Biochemist: The target is archease: MKKYELIDHTADIAIKAYGKNLSEAFENAAKAMFDIITDSSEVDSIGQYDVELEAPDLEQLLVDWLSELLYLNTARNQVFGFFKVELDEKKSKLKAKVFGDKFDLSKHKIGAEIKAVTYHMLEVRKKRPFHVQVLFDI

The starting minibinder is: SKLNEILVLLNQFQHQMGQLPKEEAEVIEAGLSSGPGSISEEEAREKIEKILRNMRGAPSFFERSVERVLAQ

A model of the two together, with the target as the first chain:
Amino acid sequence: MKKYELIDHTADIAIKAYGKNLSEAFENAAKAMFDIITDSSEVDSIGQYDVELEAPDLEQLLVDWLSELLYLNTARNQVFGFFKVELDEKKSKLKAKVFGDKFDLSKHKIGAEIKAVTYHMLEVRKKRPFHVQVLFDI
Amino acid sequence: SKLNEILVLLNQFQHQMGQLPKEEAEVIEAGLSSGPGSISEEEAREKIEKILRNMRGAPSFFERSVERVLAQ
Repeated sequence: MKKYELIDHTADIAIKAYGKNLSEAFENAAKAMFDIITDSSEVDSIGQYDVELEAPDLEQLLVDWLSELLYLNTARNQVFGFFKVELDEKKSKLKAKVFGDKFDLSKHKIGAEIKAVTYHMLEVRKKRPFHVQVLFDI
Repeated sequence: SKLNEILVLLNQFQHQMGQLPKEEAEVIEAGLSSGPGSISEEEAREKIEKILRNMRGAPSFFERSVERVLAQ
């Protein structure tokens, strides 16, 4: 099963990420974001971050999820390649373990710079087939 | 540094929302710059503290993230 696909847009990049459940769709959205950032580089699981988030709804939770990871990339020079997400859909809470490495030009390529996760094209499909959709400001 | 992390968060907020006043956007850009148009760390800190006090409509994620950085 394909985990995500690029959606045609002018200057920015939109993704649609799929999963067998919403947790997997959130994982695959994060994978897609880092494939964009690293030009699909392999990222070893050298280190780990734990993420816990709560939001008013699942749509905001998706934005906050990706925004936290983008912050770690931009401010702490991290890139991630593996994501384990546990969602409490009724409470709109997320717990995750995120695995990756410090960005290093000897290991990783430079893809696109993502400036922000936006509210454009934002969608969380809460039943089969599960997917999430979001647009990144490049 | 804590200042740099705050500037990164503010820059994300600006691009996510698209609505900071021009003067605040220029402070963020100057604080992140390392060439012409840059400002000193102390000057950036003073201006950033003013922006943070006047923030409105910020998602709770950004407020919590700024608080987390400041508590370090």

Structural biologist: Every structure and binding outcome here is computed, with no experiment behind it.

Biochemist: Binder E5 hydrogen-bonds to target Y71 and pairs with R76, while binder R68 pairs with target E68. What happens to predicted binding with E5K+R68F?

Structural biologist: It likely drops sharply, and no reliable complex emerges. Both salt bridges become impossible, and lysine would face a positive arginine, though neither swap can be blamed alone.

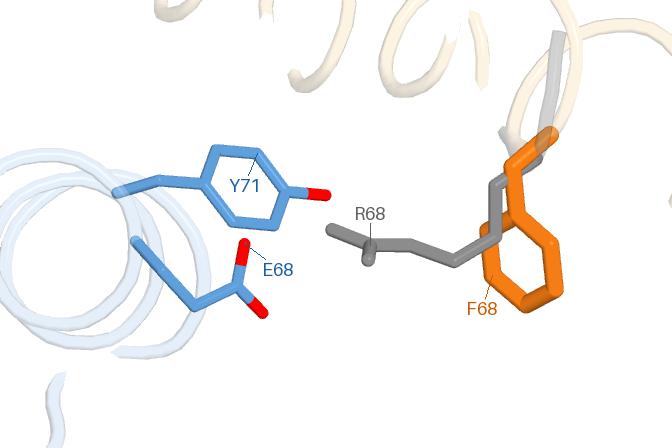
R68F overlaid on the earlier pose near target E68 and Y71, with old side chains gray, new ones orange and target residues blue. Here and below, any dashes link polar atoms that lie close in one sampled model; the text goes by what most predictions agree on, which may be fewer bonds.

Biochemist: Binder Q12 lies against target L70 and Y71 and makes backbone hydrogen bonds, S65 grazes target E68, and Q19 has no steady partner. Is Q12M+Q19H+S65T expected to bind worse?

Structural biologist: No, better, so it becomes the incumbent. M12 nestles against target S67, L70 and Y71, T65 reaches Y71, and H19 stays free. Extra nonpolar contact plausibly outweighs the lost hydrogen bonds.

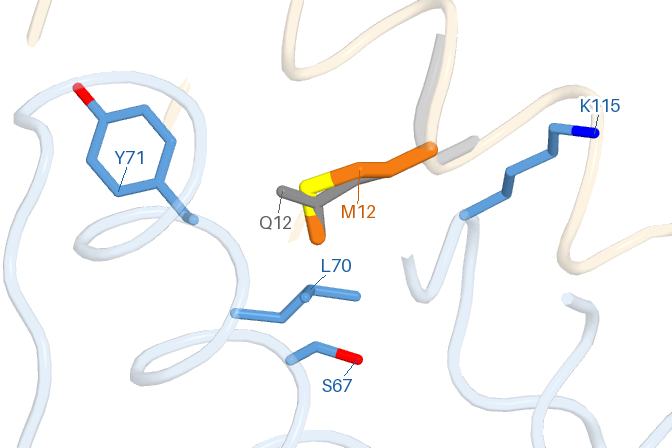
Q12M beside target S67, L70, Y71 and K115.

Biochemist: Binder S1 and P21 make no lasting target contact. Would adopting S1N+P21L improve our hit?

Structural biologist: Yes, a predicted improvement, and we keep it. Neither new residue engages, but binder H19, L20 and E23 now meet target T118, Y119 and H120, respectively, while Q16 loses its hydrogen bond to Y119. Removing proline may regularize the first helix.

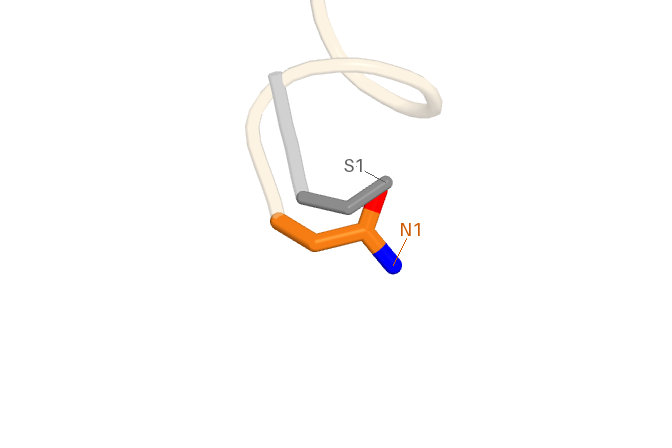
S1N, with no target residue close enough to draw.

Biochemist: Binder E5 pairs with target R76, V8 touches T74 and A75, A58 sits against Y119, and F61 covers D64, S67 and E68. How does E5Q+V8T+A58W+F61Y alter the interaction?

Structural biologist: It is greatly diminished in the model. Q5 keeps hydrogen bonds but no salt bridge, T8 keeps its neighbors, and Y61 adds hydrogen bonds to target E68. W58 loses the backbone bond to target Y119, perhaps through bulk, and binder T65 leaves Y71.

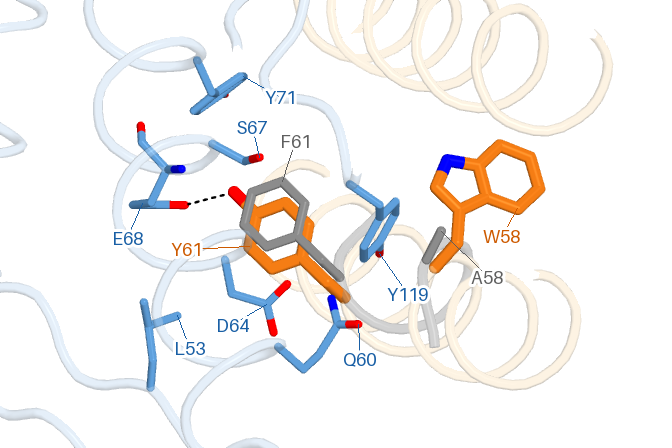
F61Y and A58W near target Q60, D64, E68 and Y119.

Biochemist: Binder L9 rests on target Y71, and binder R64 pairs with target D64. Is the L9F+R64K candidate a weaker or stronger partner?

Structural biologist: Much weaker, the prediction suggests, with no dependable placement. The ring may crowd Y71, or lysine may poorly replace arginine's broad hydrogen-bonding group.

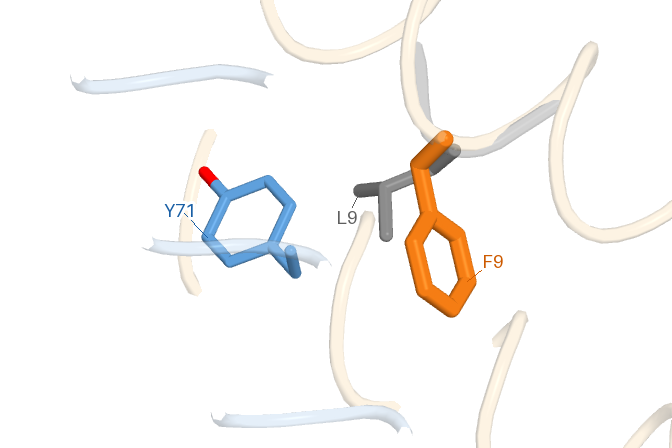
L9F beside target Y71.

Biochemist: Binder N4, V69 and Q72 only brush target A75, Y71 and R76, respectively. What happens with N4E+V69F+Q72E?

Structural biologist: Binding likely falls a long way. None of the replacements holds a contact, even E72 with target R76. The binder's E23 bond to H120 and T65 contact with Y71 also vanish, suggesting a wider shift.

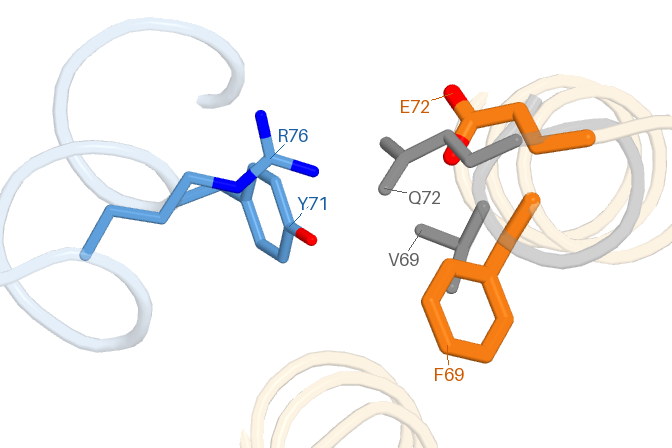
V69F and Q72E near target Y71 and R76.

Biochemist: Binder Q16 hydrogen-bonds to target V117's backbone, H19 touches T118 and D137, A58 meets Y119, and F61 covers D64, S67 and E68. Will Q16E+H19K+A58G+F61N bind worse?

Structural biologist: Yes, far worse by prediction, without a credible docked structure. Glutamate loses glutamine's hydrogen-bond donor, glycine can loosen a helix, and asparagine removes an aromatic surface. Any could contribute.

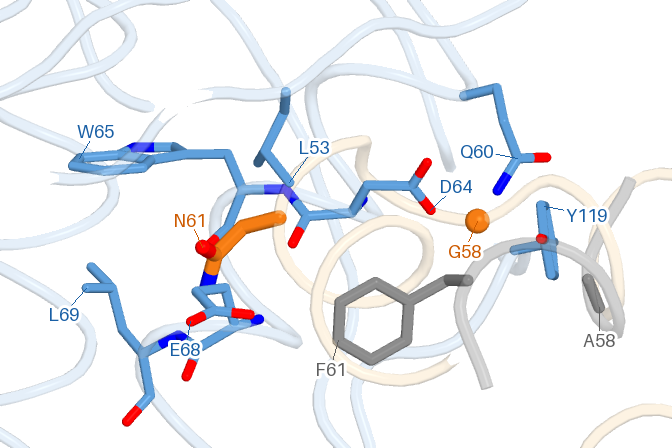
F61N and A58G overlaid on the earlier pose near target D64, E68 and Y119.

Biochemist: Binder V8 touches target T74 and A75, M12 touches S67, L70 and Y71, and binder N54 meets target Y119. Would V8A+M12R+N54F improve on the incumbent?

Structural biologist: No, a predicted setback. A8 loses contact, and R12 trades target S67 and Y71 for A116 and the K115 backbone. F54 adds target E59 and L122, but such gains apparently cannot offset thinner coverage around Y71.

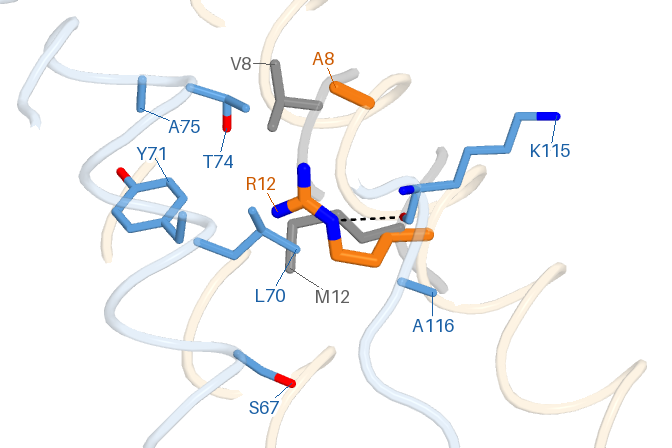
M12R and V8A near target L70, Y71, A75 and K115.

Biochemist: Binder N4 skims target A75, and E23 hydrogen-bonds to target H120. How does N4Y+E23Q alter the interaction?

Structural biologist: It is enhanced in the model, giving a new incumbent. Y4 lies against target A75 and hydrogen-bonds to T74's backbone, probably thanks to its longer reach. Q23 keeps the H120 bond and fits more closely against it.

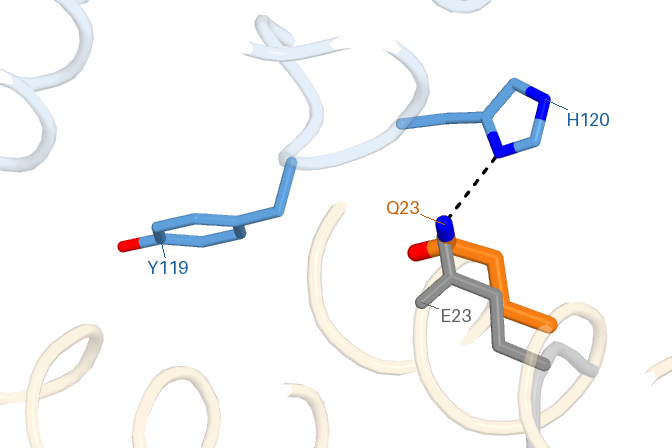
E23Q near target Y119 and H120.

Biochemist: Binder Q23 holds target H120, while binder E49, L52 and P59 lack steady partners. Is Q23E+E49K+L52F+P59L weaker or stronger?

Structural biologist: Stronger, the prediction suggests, and all four carry forward. None holds a target contact, but the backbones of binder N54 and A58 gain hydrogen bonds to target Y119. Losing proline may settle the second helix, and the H120 bond seems dispensable.

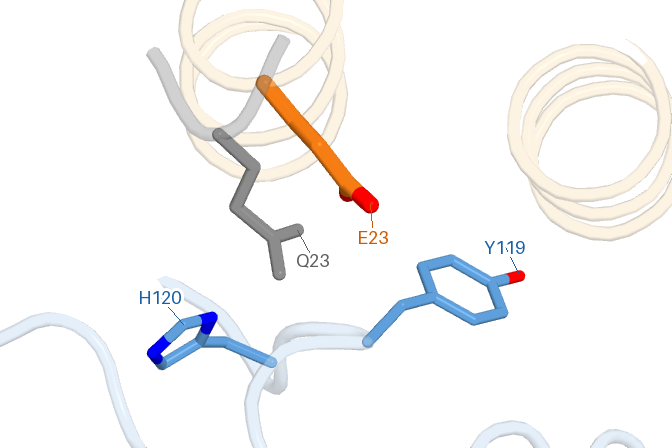
Q23E near target Y119 and H120.

Biochemist: Binder Q16 bonds to target V117's backbone, Q16, L20 and A58 all touch Y119, and R53 grazes target D57. What happens with Q16E+L20K+R53W+A58D?

Structural biologist: Binding likely plunges, and no convincing complex forms. Three new charges around Y119 may be costly to bury.

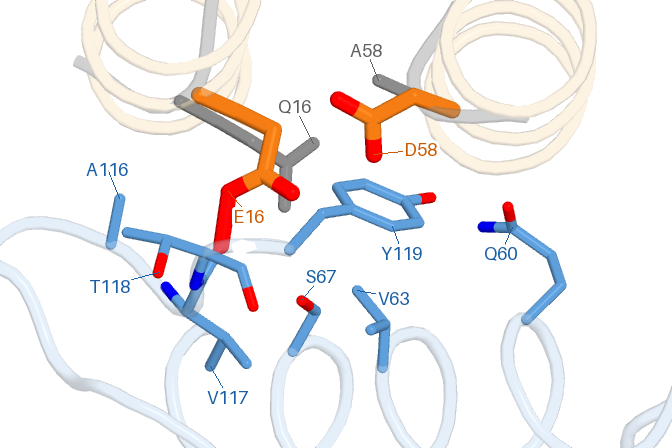
Q16E and A58D near target V117, T118 and Y119.

Biochemist: Binder E24 has no regular target partner. Is E24L expected to bind worse?

Structural biologist: No, better, and it becomes the incumbent. L24 has no partner either, so contacts don't explain the gain.

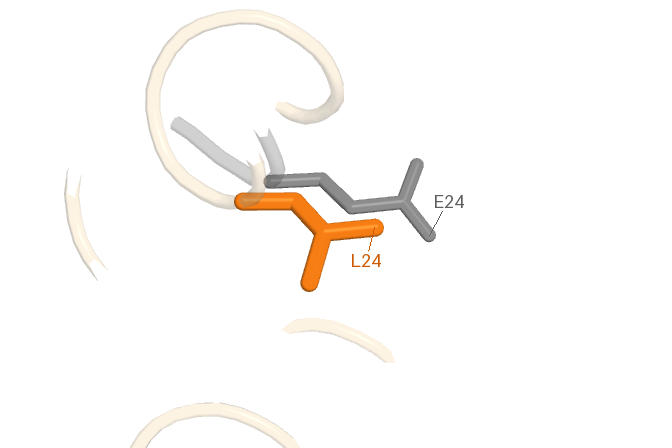
E24L, with no target residue close enough to draw.

Biochemist: Binder H19 touches target T118 and hydrogen-bonds to D137. Would H19Q improve our hit?

Structural biologist: No, a lateral change in the prediction, so H19 stays. Glutamine keeps T118 but loses D137, suggesting that bond contributes little.

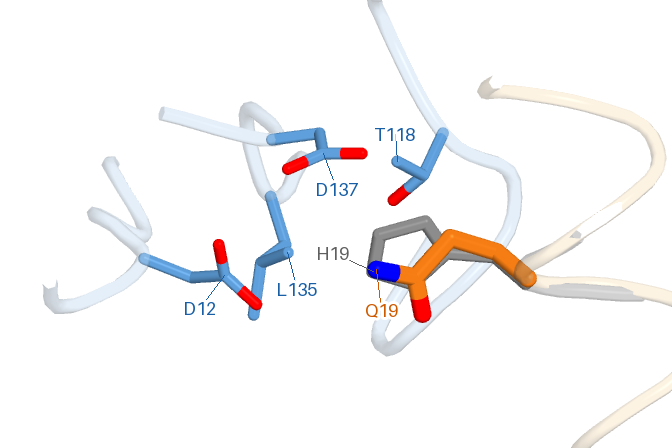
H19Q near target T118 and D137.

Biochemist: Binder L9 touches target Y71, and R64 now holds both target D64 and the E54 backbone. How does L9F+R64K alter this incumbent's interaction?

Structural biologist: It is diminished in the model, though less than before. F9 still touches Y71, but K64 loses both links, and binder T65 slips off Y71. Arginine may bridge the two sites better, although these swaps never appear separately.

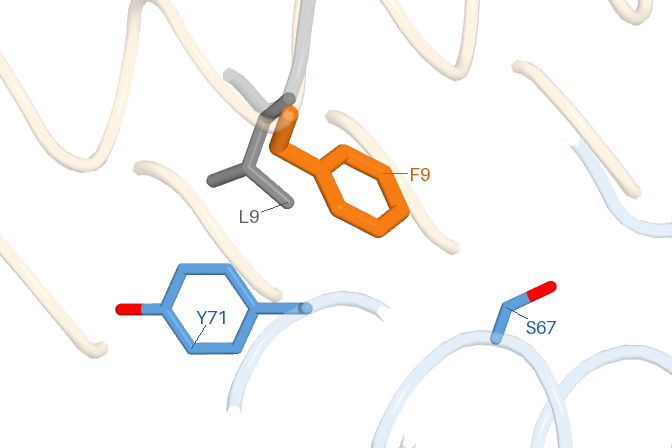
L9F near target S67 and Y71.

Biochemist: Binder H15 leans on target K115, and Q72 hydrogen-bonds to target R76. Is H15F+Q72M weaker or stronger?

Structural biologist: Apparently neither, by prediction, and the incumbent stays. F15 keeps K115 and M72 lies along R76, so nonpolar contact seems sufficient there.

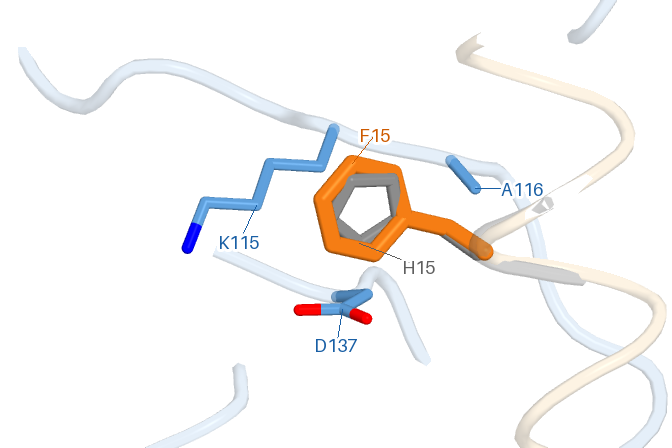
H15F near target K115, A116 and D137.

Biochemist: Binder V69 touches target Y71. What happens with V69I?

Structural biologist: Binding likely stays put, and valine remains. Isoleucine keeps the same contact, its extra carbon apparently adding little.

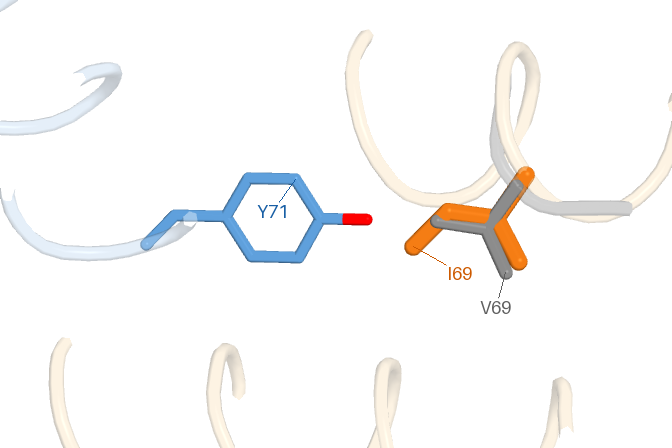
V69I beside target Y71.

Biochemist: Which candidate is best overall?

Structural biologist: The one that adds E24L, predicted to bind far better than the start through a confidently modelled interface. It carries S1N+N4Y+Q12M+Q19H+P21L+E24L+E49K+L52F+P59L+S65T, with position 23 back to glutamate.

Its sequence is: NKLYEILVLLNMFQHQMGHLLKELAEVIEAGLSSGPGSISEEEAREKIKKIFRNMRGALSFFERTVERVLAQ

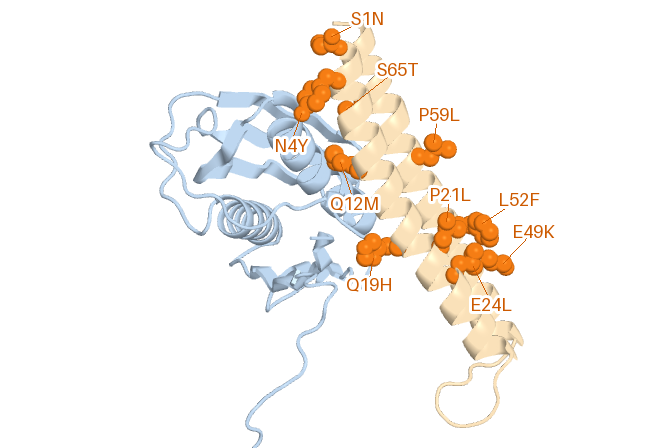
The final complex, with the target pale blue, the binder pale orange and changed side chains as orange spheres.

Biochemist: What does this target want from a binder?

Structural biologist: The predictions favor largely nonpolar cover around target Y71 from binder L9, M12, T65 and V69, extended toward A75 by Y4 and V8. Binder F61 lays a ring across target D64, S67 and E68. Around target Y119, they favor uncharged L20, N54 and a small A58, with Q16 bonding to V117's backbone. Complementary charges complete the interface: binder E5 with target R76, binder R64 with target D64, and binder R68 with target E68.

Binder positions 15, 19 and 72 look tolerant, and both proline-to-leucine swaps accompany gains. The predictions discourage breaking the salt bridges, adding charge near target Y119, or placing bulky rings at binder 9, 58 and 69. Those warnings all come from combined swaps, so individual blame remains uncertain.